The target is a DUF6285 domain-containing protein from Gammaproteobacteria.

Target sequence: MSQNSEQTTASDVTSSELLEAVKGFLMDSALPALSGRDQFNARVAANVLGIIDREQQVGPELAALDAAAAQQWLPGDSGSGTALQQLSRALAAREIDADTDFFEYLKQRQLLVAAINNPRYASRKVAEERWRSES

Starting minibinder sequence: MKFLLIIQFRLFIVDLMDEADSDGDYFDDNKYYLANYVFLQPSGRNDEKFRKIQKKVLKKKYDVDDDDADEIIDEFEDAIEEYYEEN

Here is the predicted structure of the unmutated complex.
Amino acid sequence: MSQNSEQTTASDVTSSELLEAVKGFLMDSALPALSGRDQFNARVAANVLGIIDREQQVGPELAALDAAAAQQWLPGDSGSGTALQQLSRALAAREIDADTDFFEYLKQRQLLVAAINNPRYASRKVAEERWRSES
Amino acid sequence: MKFLLIIQFRLFIVDLMDEADSDGDYFDDNKYYLANYVFLQPSGRNDEKFRKIQKKVLKKKYDVDDDDADEIIDEFEDAIEEYYEEN
């Protein structure tokens, strides 16, 4: 009985497991055997795999946050596309009143984005603590 | 690689928002530029007040001099413009 399967290319292996296998090869086997530009590129590739994995895990929460923001700040039908695309167009058209509540949404959004891009980013932890005390 | 620059920029936005939050006058003057940045939209490349705050953060958090800070901001804006045009 599979306990941890979202979307797989085979019934017994998850996307996260596939990404970790490739990342593991790059970190444990390829990097020690490479030098110069090839070694740098292998590190970048491993980092990209980590980002993809975290985006798959965090992405639903980020999408839900954007959907809630669209309901709160956009008038009725705001056209086609994702909530993010709709918010982006409305902001570019100056149709959003970017008040303090909207900025709180932007802060929460950027904490999630930072969690995807670099979960160990020191400034994210400091900002999260400060922003929590203000609300 | 432009991909890495966009990742660095997204982390930089956290630092900018933290600075804006600590200075209420800055937030009111620059909130739309910050919101544009969150959505990876081109912002006020030539707005002197917004650029001054960006440089303050870069010098404070990343220990770069004034000329390097200007170059980094321009590189960020170039990368955002290319991303925006492709999407």
């Amino acid at each position: 009985m599979s306990q941890n399967s979202e979307q797989t290319t085979a019934s017994d292996v998850t996307s996260s497991e596939l990404l970790e296998a490739v990342k593991g090869f790059l970190m444990d086997s390829a990097l020690p055997a490479l030098s110069g530009r090839d070694q740098f590129n292998a590190r970048v590739a491993a980092n990209v795999l980590g980002i993809i994995d975290r985006e798959q895990q965090v992405g639903p929460e980020l999408a839900a946050l954007d959907a809630a923001a669209a309901q709160q700040w956009l008038p009725g039908d705001s056209g086609s596309g994702t909530a993010l695309q709709q918010l982006s167009r409305a902001l570019a058209a100056r149709e959003i009143d970017a008040d303090t509540d909207f900025f709180e949404y932007l802060k929460q959004r950027q904490l999630l984005v930072a969690a995807i891009n670099n979960p160990r980013y020191a400034s994210r932890k400091v900002a999260e603590e400060r922003w929590r005390s203000e609300s | 690689m432009k991909f890495l620059l966009i990742i660095q920029f997204r982390l930089f936005i956290v630092d900018l928002m933290d600075e804006a939050d600590s200075d209420g006058d800055y937030f009111d003057d620059n909130k739309y530029y910050l919101a544009n940045y969150v959505f990876l939209q081109p912002s006020g490349r030539n707005d002197e007040k917004f650029r001054k705050i960006q440089k303050k953060v870069l010098k404070k958090k990343y220990d770069v001099d004034d000329d390097d800070a200007d170059e980094i901001i321009d590189e960020f804006e170039d990368a955002i413009e290319e991303y925006y045009e492709e999407n």

Every structure and binding outcome described here is a computational prediction, and none has been measured.

The first mutant changes binder phenylalanine 3 to valine, in helix 1, where the ring packs against target Val48 and Ile51. Grafting this mutation onto the starting design leaves its predicted grip about the same. Val3 makes no steady target contact, which suggests that the ring contributes little. The starting design remains the current lead.

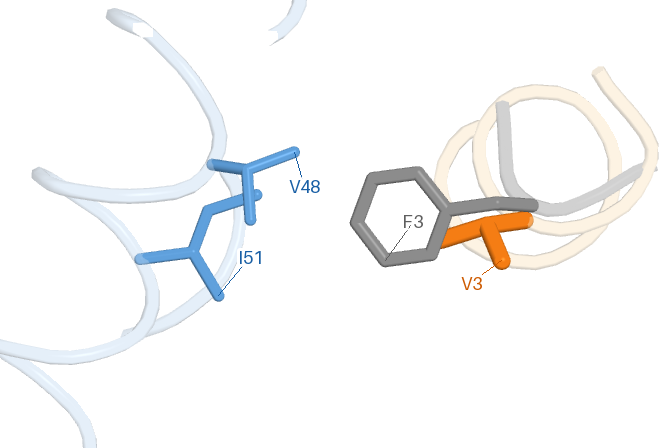
Phenylalanine 3 to valine near target Val48 and Ile51, with the old side chain in gray, the new one in orange and target residues in blue. Here and below, any dashes link polar atoms that lie close in one sampled model; the description keeps to bonds found in a majority of the models.

Methionine 17 to leucine alters a helix 1 residue that lies against target Phe103, Leu106, Lys107, Gln110 and Trp131. The computed verdict is strongly beneficial, and this mutant becomes the current lead. Leu17 keeps all these partners except Leu106, while binder Phe39 shifts from target Leu106 to Tyr105. Leucine is branched and less flexible than methionine, and may fit between the aromatic rings at a lower cost in ordering.

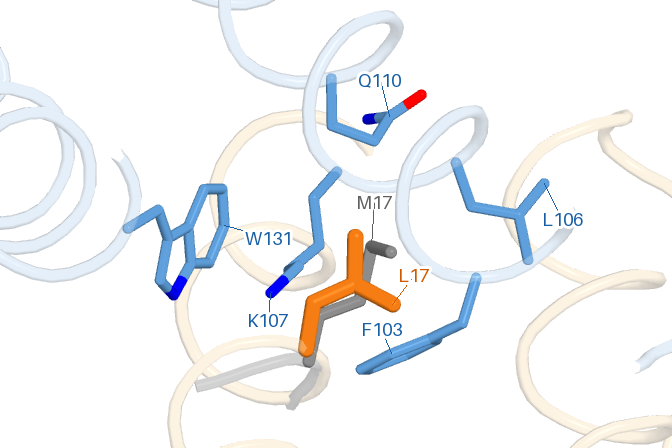
Methionine 17 to leucine among target Phe103, Leu106, Lys107, Gln110 and Trp131.

The next mutant combines phenylalanine 39 to leucine with lysine 61 to glutamine. Phe39, in helix 2, contacts target Leu84, Leu87, Leu91 and Tyr105, and Lys61, in helix 3, hydrogen-bonds to target Ser123. Predicted affinity decreases sharply, and neither mutation is kept. Leu39 stays among the target leucines but loses Tyr105, and Gln61 only grazes the target. Poorer filling of the hydrophobic pocket, the lost hydrogen bond or both could be responsible.

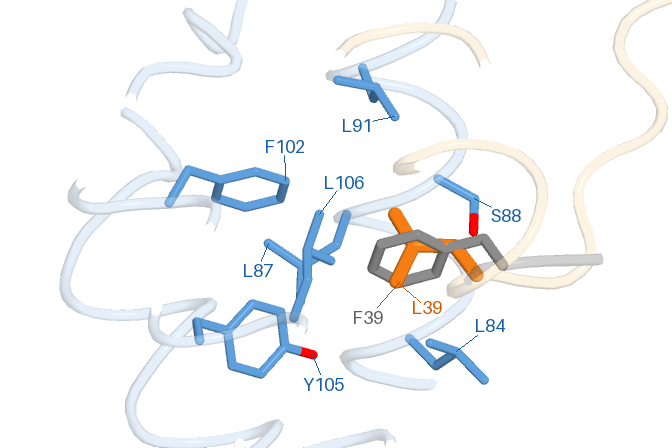
Phenylalanine 39 to leucine, with target Leu84, Leu87, Leu91 and Tyr105 among the surrounding residues.

Methionine 1 to isoleucine is paired with asparagine 36 to leucine. The terminal Met1 brushes target Asn41 and Val44, and Asn36, in helix 2, brushes target Leu91. Modelled engagement fades, so the current lead stands. Ile1 remains peripheral and Leu36 packs against Leu91, but binder Lys31 and Tyr32 lose their hydrogen bonds to the target backbone at Ala98 and Ile96. That disturbance may outweigh the added packing.

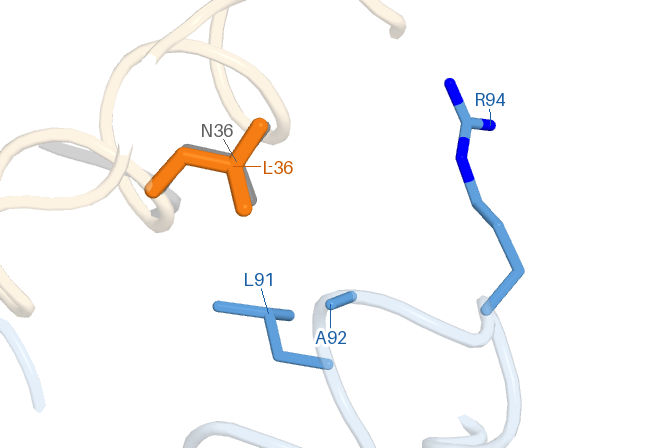
Asparagine 36 to leucine beside target Leu91, Ala92 and Arg94.

Aspartate 15 to leucine and aspartate 18 to serine both alter helix 1. Asp15 hydrogen-bonds to target Tyr121 and Ser123, while Asp18 forms a salt bridge with target Arg130 and a hydrogen bond with Trp131. Predicted binding drops steeply, and the pair is discarded. The mutant cannot be placed reliably on the target. Leucine cannot make the side-chain hydrogen bonds of Asp15 and serine cannot form a salt bridge, so either change may contribute.

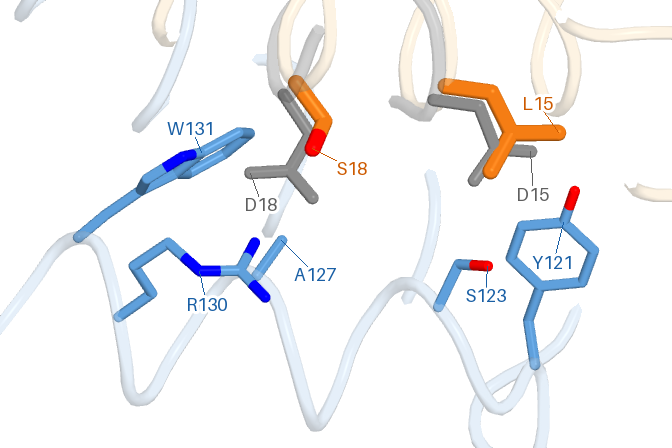
Aspartate 15 to leucine and aspartate 18 to serine, overlaid on the current lead's pose near target Tyr121, Ser123, Arg130 and Trp131.

Another mutant takes aspartate 18 to leucine and asparagine 36 to isoleucine. Asp18 is the partner of target Arg130 and Trp131, and Asn36 is in marginal contact with target Leu91. The expectation is that binding strengthens, and both mutations join the current lead. Leu18 spreads across target Ser123, Val126, Ala127, Arg130 and Trp131, Ile36 packs on Leu91, and binder Asp21 now hydrogen-bonds to Trp131. Broader nonpolar contact plausibly repays the lost salt bridge, although the gain cannot be assigned to either mutation alone.

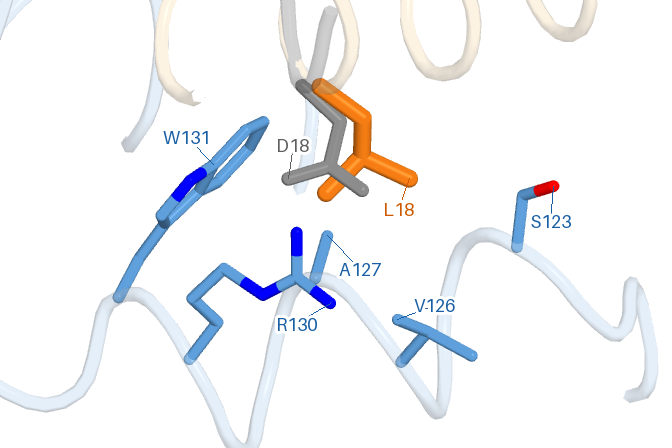
Aspartate 18 to leucine against target Ser123, Val126, Ala127, Arg130 and Trp131.

Phenylalanine 39 to leucine is next combined with glutamine 41 to valine. Phe39 sits among target Leu84, Leu87, Ser88, Leu91 and Tyr105. Gln41, in the loop after helix 2, hydrogen-bonds to the side chain and backbone of target Ser88 and touches Ala92. Grafting the pair onto the current lead loosens its predicted grip, and it is not retained. Leu39 gives up Leu84 and Tyr105, and Val41 rests on Ser88 without hydrogen bonding. Both losses may matter.

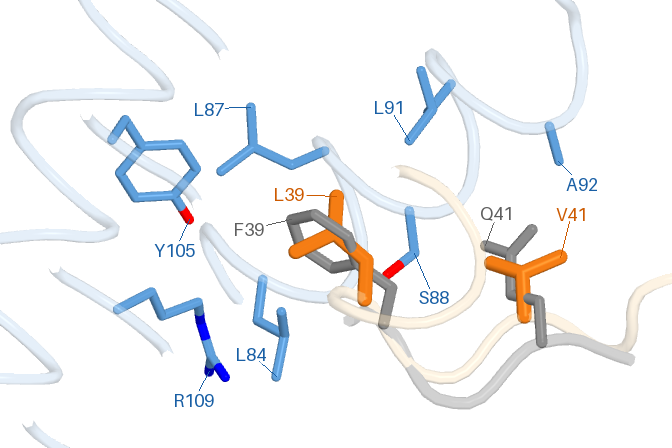
Phenylalanine 39 to leucine and glutamine 41 to valine near target Leu84, Leu87, Ser88, Leu91, Ala92 and Tyr105.

A related mutant pairs phenylalanine 39 to leucine with glutamine 41 to asparagine, again altering the residues that occupy the target's leucine pocket and bond to its Ser88. The computed verdict is strongly detrimental, leaving the current lead in place. Leu39 again misses Tyr105, and the shorter Asn41 keeps only the bond to the Ser88 backbone. The contacts do not explain why this pair fares worse than the one with valine.

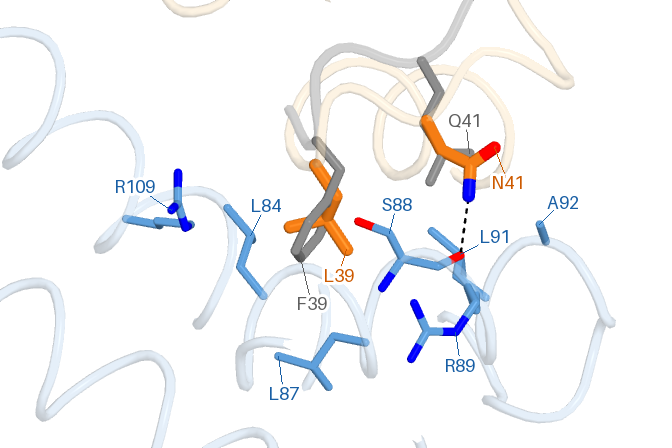
Phenylalanine 39 to leucine and glutamine 41 to asparagine near target Leu87, Ser88, Leu91 and Ala92.

Lysine 61 to glutamine, now alone, changes the helix 3 residue that hydrogen-bonds to target Ser123. Predicted affinity is roughly maintained, and the current lead keeps its lysine. Gln61 makes only slight contact with Ser123, so the bond appears dispensable. This points toward position 39 as the main cause of the earlier double mutant's decline.

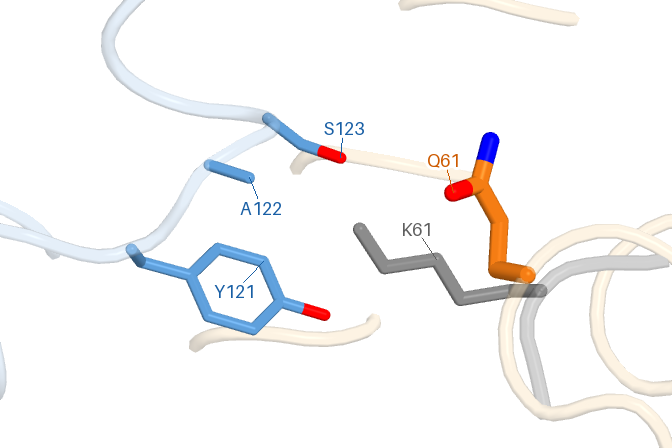
Lysine 61 to glutamine beside target Tyr121, Ala122 and Ser123.

Leucine 4 to valine accompanies valine 14 to histidine in helix 1, where Leu4 touches target Val44 and Val14 touches target Ser123. Modelled engagement fades markedly, and both are dropped. Val4 still meets Val44. His14 contacts target Tyr121, Ser123 and Arg124 and bonds to the Ser123 backbone, but binder Leu18 loses target Val126 and Arg130. The larger, polar ring may displace its neighbor, though a cost from Val4 cannot be excluded.

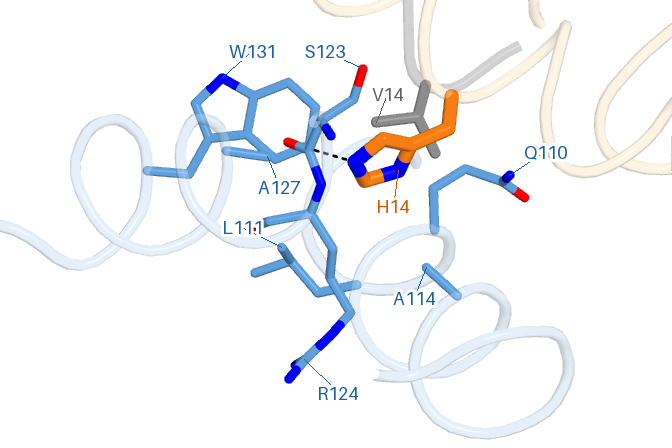
Valine 14 to histidine, with target Gln110, Ala114, Ser123 and Arg124 nearby.

Leucine 18 to aspartate is tested with glutamine 41 to lysine. Leu18 covers the target patch from Ser123 to Trp131, and Gln41 bonds to target Ser88. Predicted binding drops substantially, so the current lead is unchanged. Asp18 recovers the Arg130 salt bridge and Trp131 hydrogen bond but leaves Ser123, Val126 and Ala127, while Lys41 finds no stable partner. The restored polar contacts seem unable to offset the losses at the two sites.

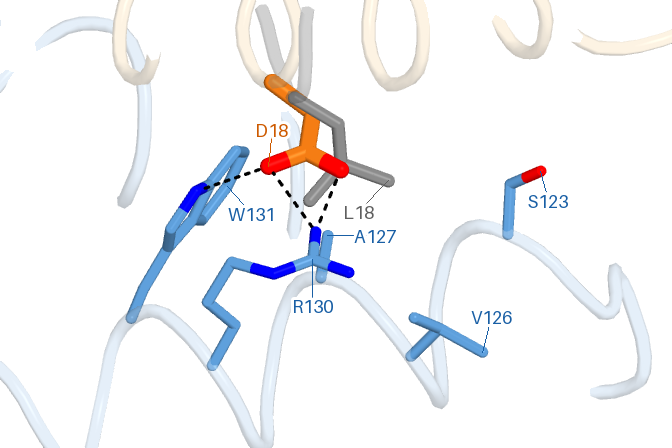
Leucine 18 to aspartate facing target Ser123, Val126, Ala127, Arg130 and Trp131.

Tyrosine 32 to glutamate replaces a helix 2 residue that packs on target Leu91 and Arg94 and hydrogen-bonds to the arginine. Binding is expected to weaken greatly, and the tyrosine stays. Glu32 forms a salt bridge with Arg94 but loses the packing on both residues. An exposed charge pair competes with water and is probably a poor substitute for the ring's broad surface.

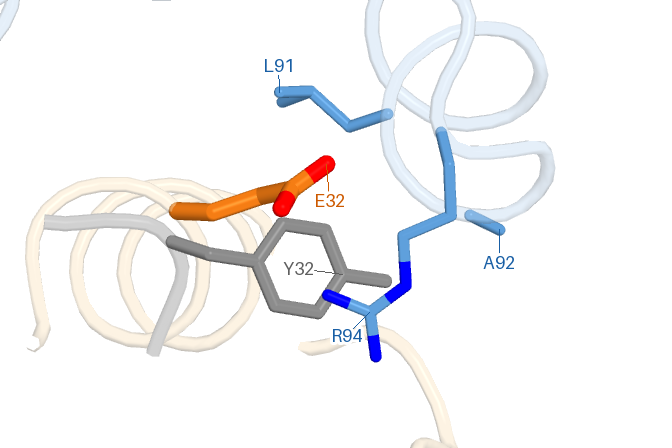
Tyrosine 32 to glutamate beside target Leu91, Ala92 and Arg94.

Phenylalanine 39 to leucine is then made alone, at the pocket formed by target Leu84, Leu87, Ser88, Leu91 and Tyr105. Grafting it onto the current lead greatly loosens the predicted grip, and it is set aside. Leu39 reaches only Leu84, Leu87 and Ser88, and binder Gln41 loses its bond to the Ser88 backbone. Every mutant with leucine here lacks the Tyr105 contact and is predicted to bind less well, suggesting that the pocket needs the ring's size and shape.

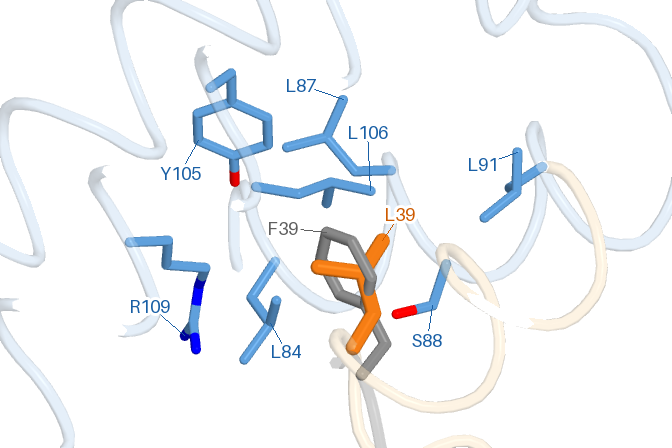
Phenylalanine 39 to leucine among target Leu84, Leu87, Ser88, Leu91 and Tyr105.

Phenylalanine 27 to isoleucine is combined with glutamine 41 to lysine. Phe27, in helix 2, lies against target Phe103, and Gln41 contacts target Ser88 and Ala92. The computed verdict is detrimental, and neither is carried forward. Ile27 has no lasting target contact, and Lys41 touches Ser88 without bonding to it. The cost could come from the lost aromatic pairing, the lost hydrogen bonds or both.

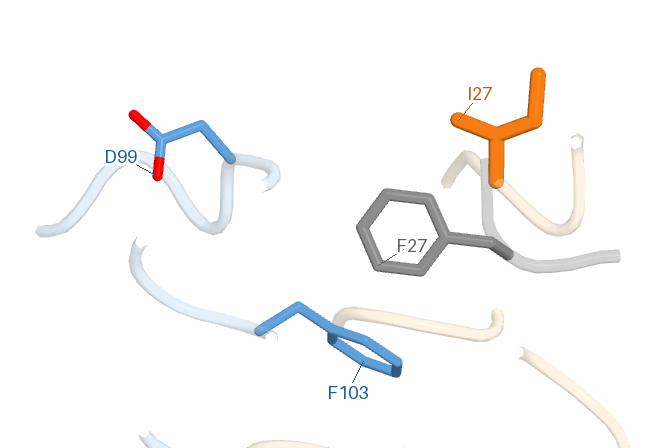
Phenylalanine 27 to isoleucine near target Asp99 and Phe103.

Phenylalanine 3 to tyrosine comes with aspartate 21 to valine. Phe3 touches target Val48, while Asp21, further along helix 1, forms a salt bridge with target Lys107, hydrogen-bonds to Trp131 and lies near the like-charged Glu104. Predicted affinity decreases sharply, and the mutant is not kept. No dependable bound arrangement emerges. Because position 3 tolerates valine, losing the Asp21 interactions is the likelier cause, although tyrosine's added hydroxyl is not tested separately.

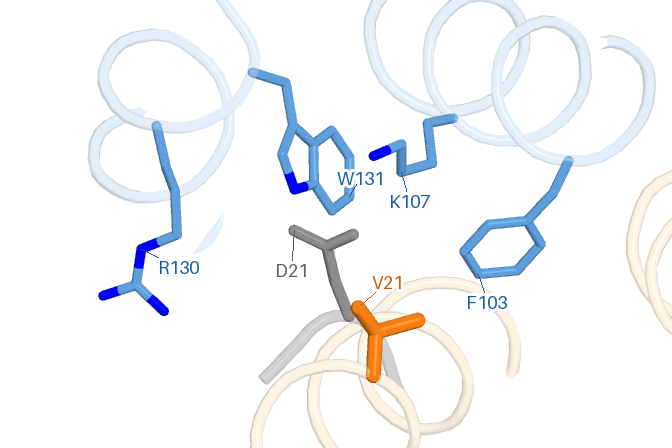
Aspartate 21 to valine, overlaid on the current lead's pose near target Phe103, Lys107, Arg130 and Trp131.

Arginine 10 to asparagine is joined by alanine 35 to glutamine. Arg10, in helix 1, packs on target Val113 and makes a backbone hydrogen bond with Gln110, and Ala35, in helix 2, sits against target Leu91. Modelled engagement fades considerably, and the current lead holds. Asn10 preserves both contacts, but Gln35 loses Leu91, the binder shifts, and its Tyr32 no longer packs on Leu91 or Arg94. A long polar side chain may not fit where alanine does, though the mutations are not separated.

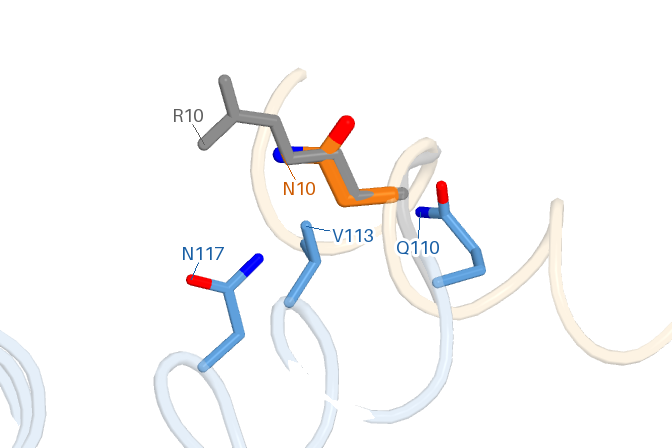
Arginine 10 to asparagine beside target Gln110, Val113 and Asn117.

Arginine 10 to asparagine is also paired with leucine 18 to aspartate, changing the residues that contact target Gln110 and Val113 and the Ser123 to Trp131 patch, respectively. Predicted binding drops, and both are discarded. Asn10 keeps the backbone bond but loses Val113. Asp18 pairs with Arg130 and still meets Ala127 and Trp131, but not Ser123 or Val126. Reduced packing at either position may be responsible.

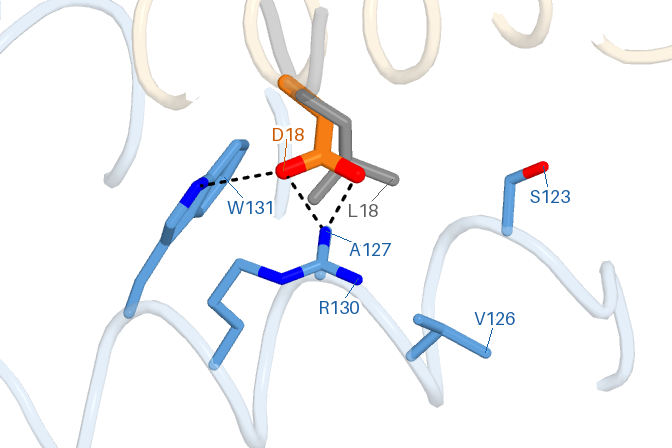
Leucine 18 to aspartate with target Ser123, Val126, Ala127, Arg130 and Trp131.

Leucine 18 to glutamate is made together with valine 38 to isoleucine. Leu18 lies across the target patch around Ala127, and Val38, in helix 2, touches target Leu106 and Gln110. Binding is expected to weaken greatly, so neither is adopted. Glu18 contacts only Arg130, with which it forms a salt bridge, and Ile38 loses Leu106. As with aspartate, charge appears to be a poor trade for nonpolar coverage, though the bulkier Ile38 may share the cost.

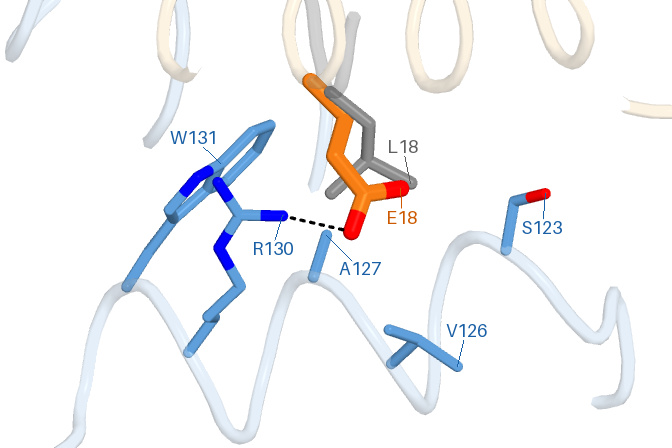
Leucine 18 to glutamate near target Val126, Ala127, Arg130 and Trp131.

Leucine 11 to tryptophan is combined with valine 38 to aspartate. Leu11, in helix 1, nestles against target Ala114, Asn118 and Tyr121, and Val38 against target Leu106 and Gln110. Grafting these onto the current lead greatly loosens its predicted grip, and they are not kept. The modelled placement is too uncertain to assign contacts. Tryptophan may overfill its site, and aspartate would put a charge against a leucine, so either could disrupt the interface.

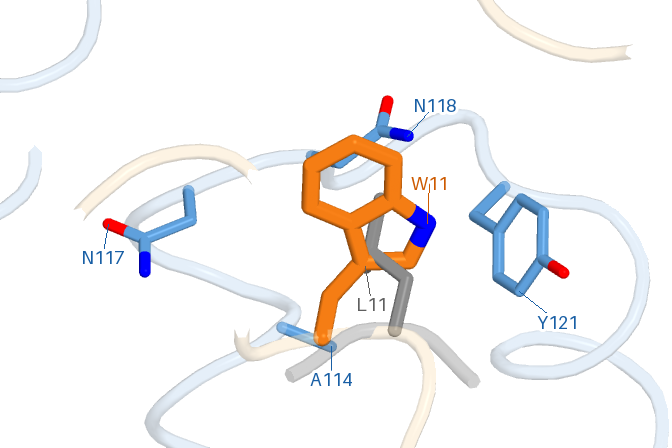
Leucine 11 to tryptophan, overlaid on the current lead's pose beside target Ala114, Asn117, Asn118 and Tyr121.

The best design overall carries methionine 17 to leucine, aspartate 18 to leucine and asparagine 36 to isoleucine. It is predicted to bind far better than the starting design, with a confidently modelled interface.

Final sequence: MKFLLIIQFRLFIVDLLLEADSDGDYFDDNKYYLAIYVFLQPSGRNDEKFRKIQKKVLKKKYDVDDDDADEIIDEFEDAIEEYYEEN

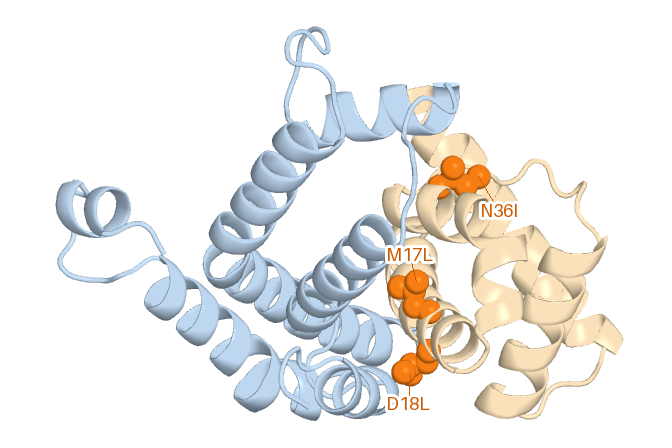
The final complex, with the target in pale blue, the binder in pale orange and the side chains that differ from the start as orange spheres.

Against this target, the predictions favor well-fitted hydrophobic side chains on binder helices 1 and 2. Single mutations give the clearest support for leucine at 17, between target Phe103 and Trp131, phenylalanine at 39, in the leucine-lined pocket by target Tyr105, and tyrosine at 32, over target Leu91 and Arg94. Combined mutations less directly support leucine at 18, on the target patch around Ala127, isoleucine at 36, against target Leu91, and the aromatic ring at 27. They also favor keeping Leu11, Val14, Ala35 and Val38 at their present sizes.

The binder's polar residues that appear worth preserving are Asp15 for target Tyr121 and Ser123, Asp21 for target Lys107 and Trp131, and Gln41 for target Ser88, although none is tested alone. Binder positions 3 and 61 tolerate valine and glutamine, respectively. The predictions disfavor shrinking the ring at 39, placing bulky or charged residues in snug sites, and exchanging broad packing at 18 or 32 for a salt bridge to a target arginine.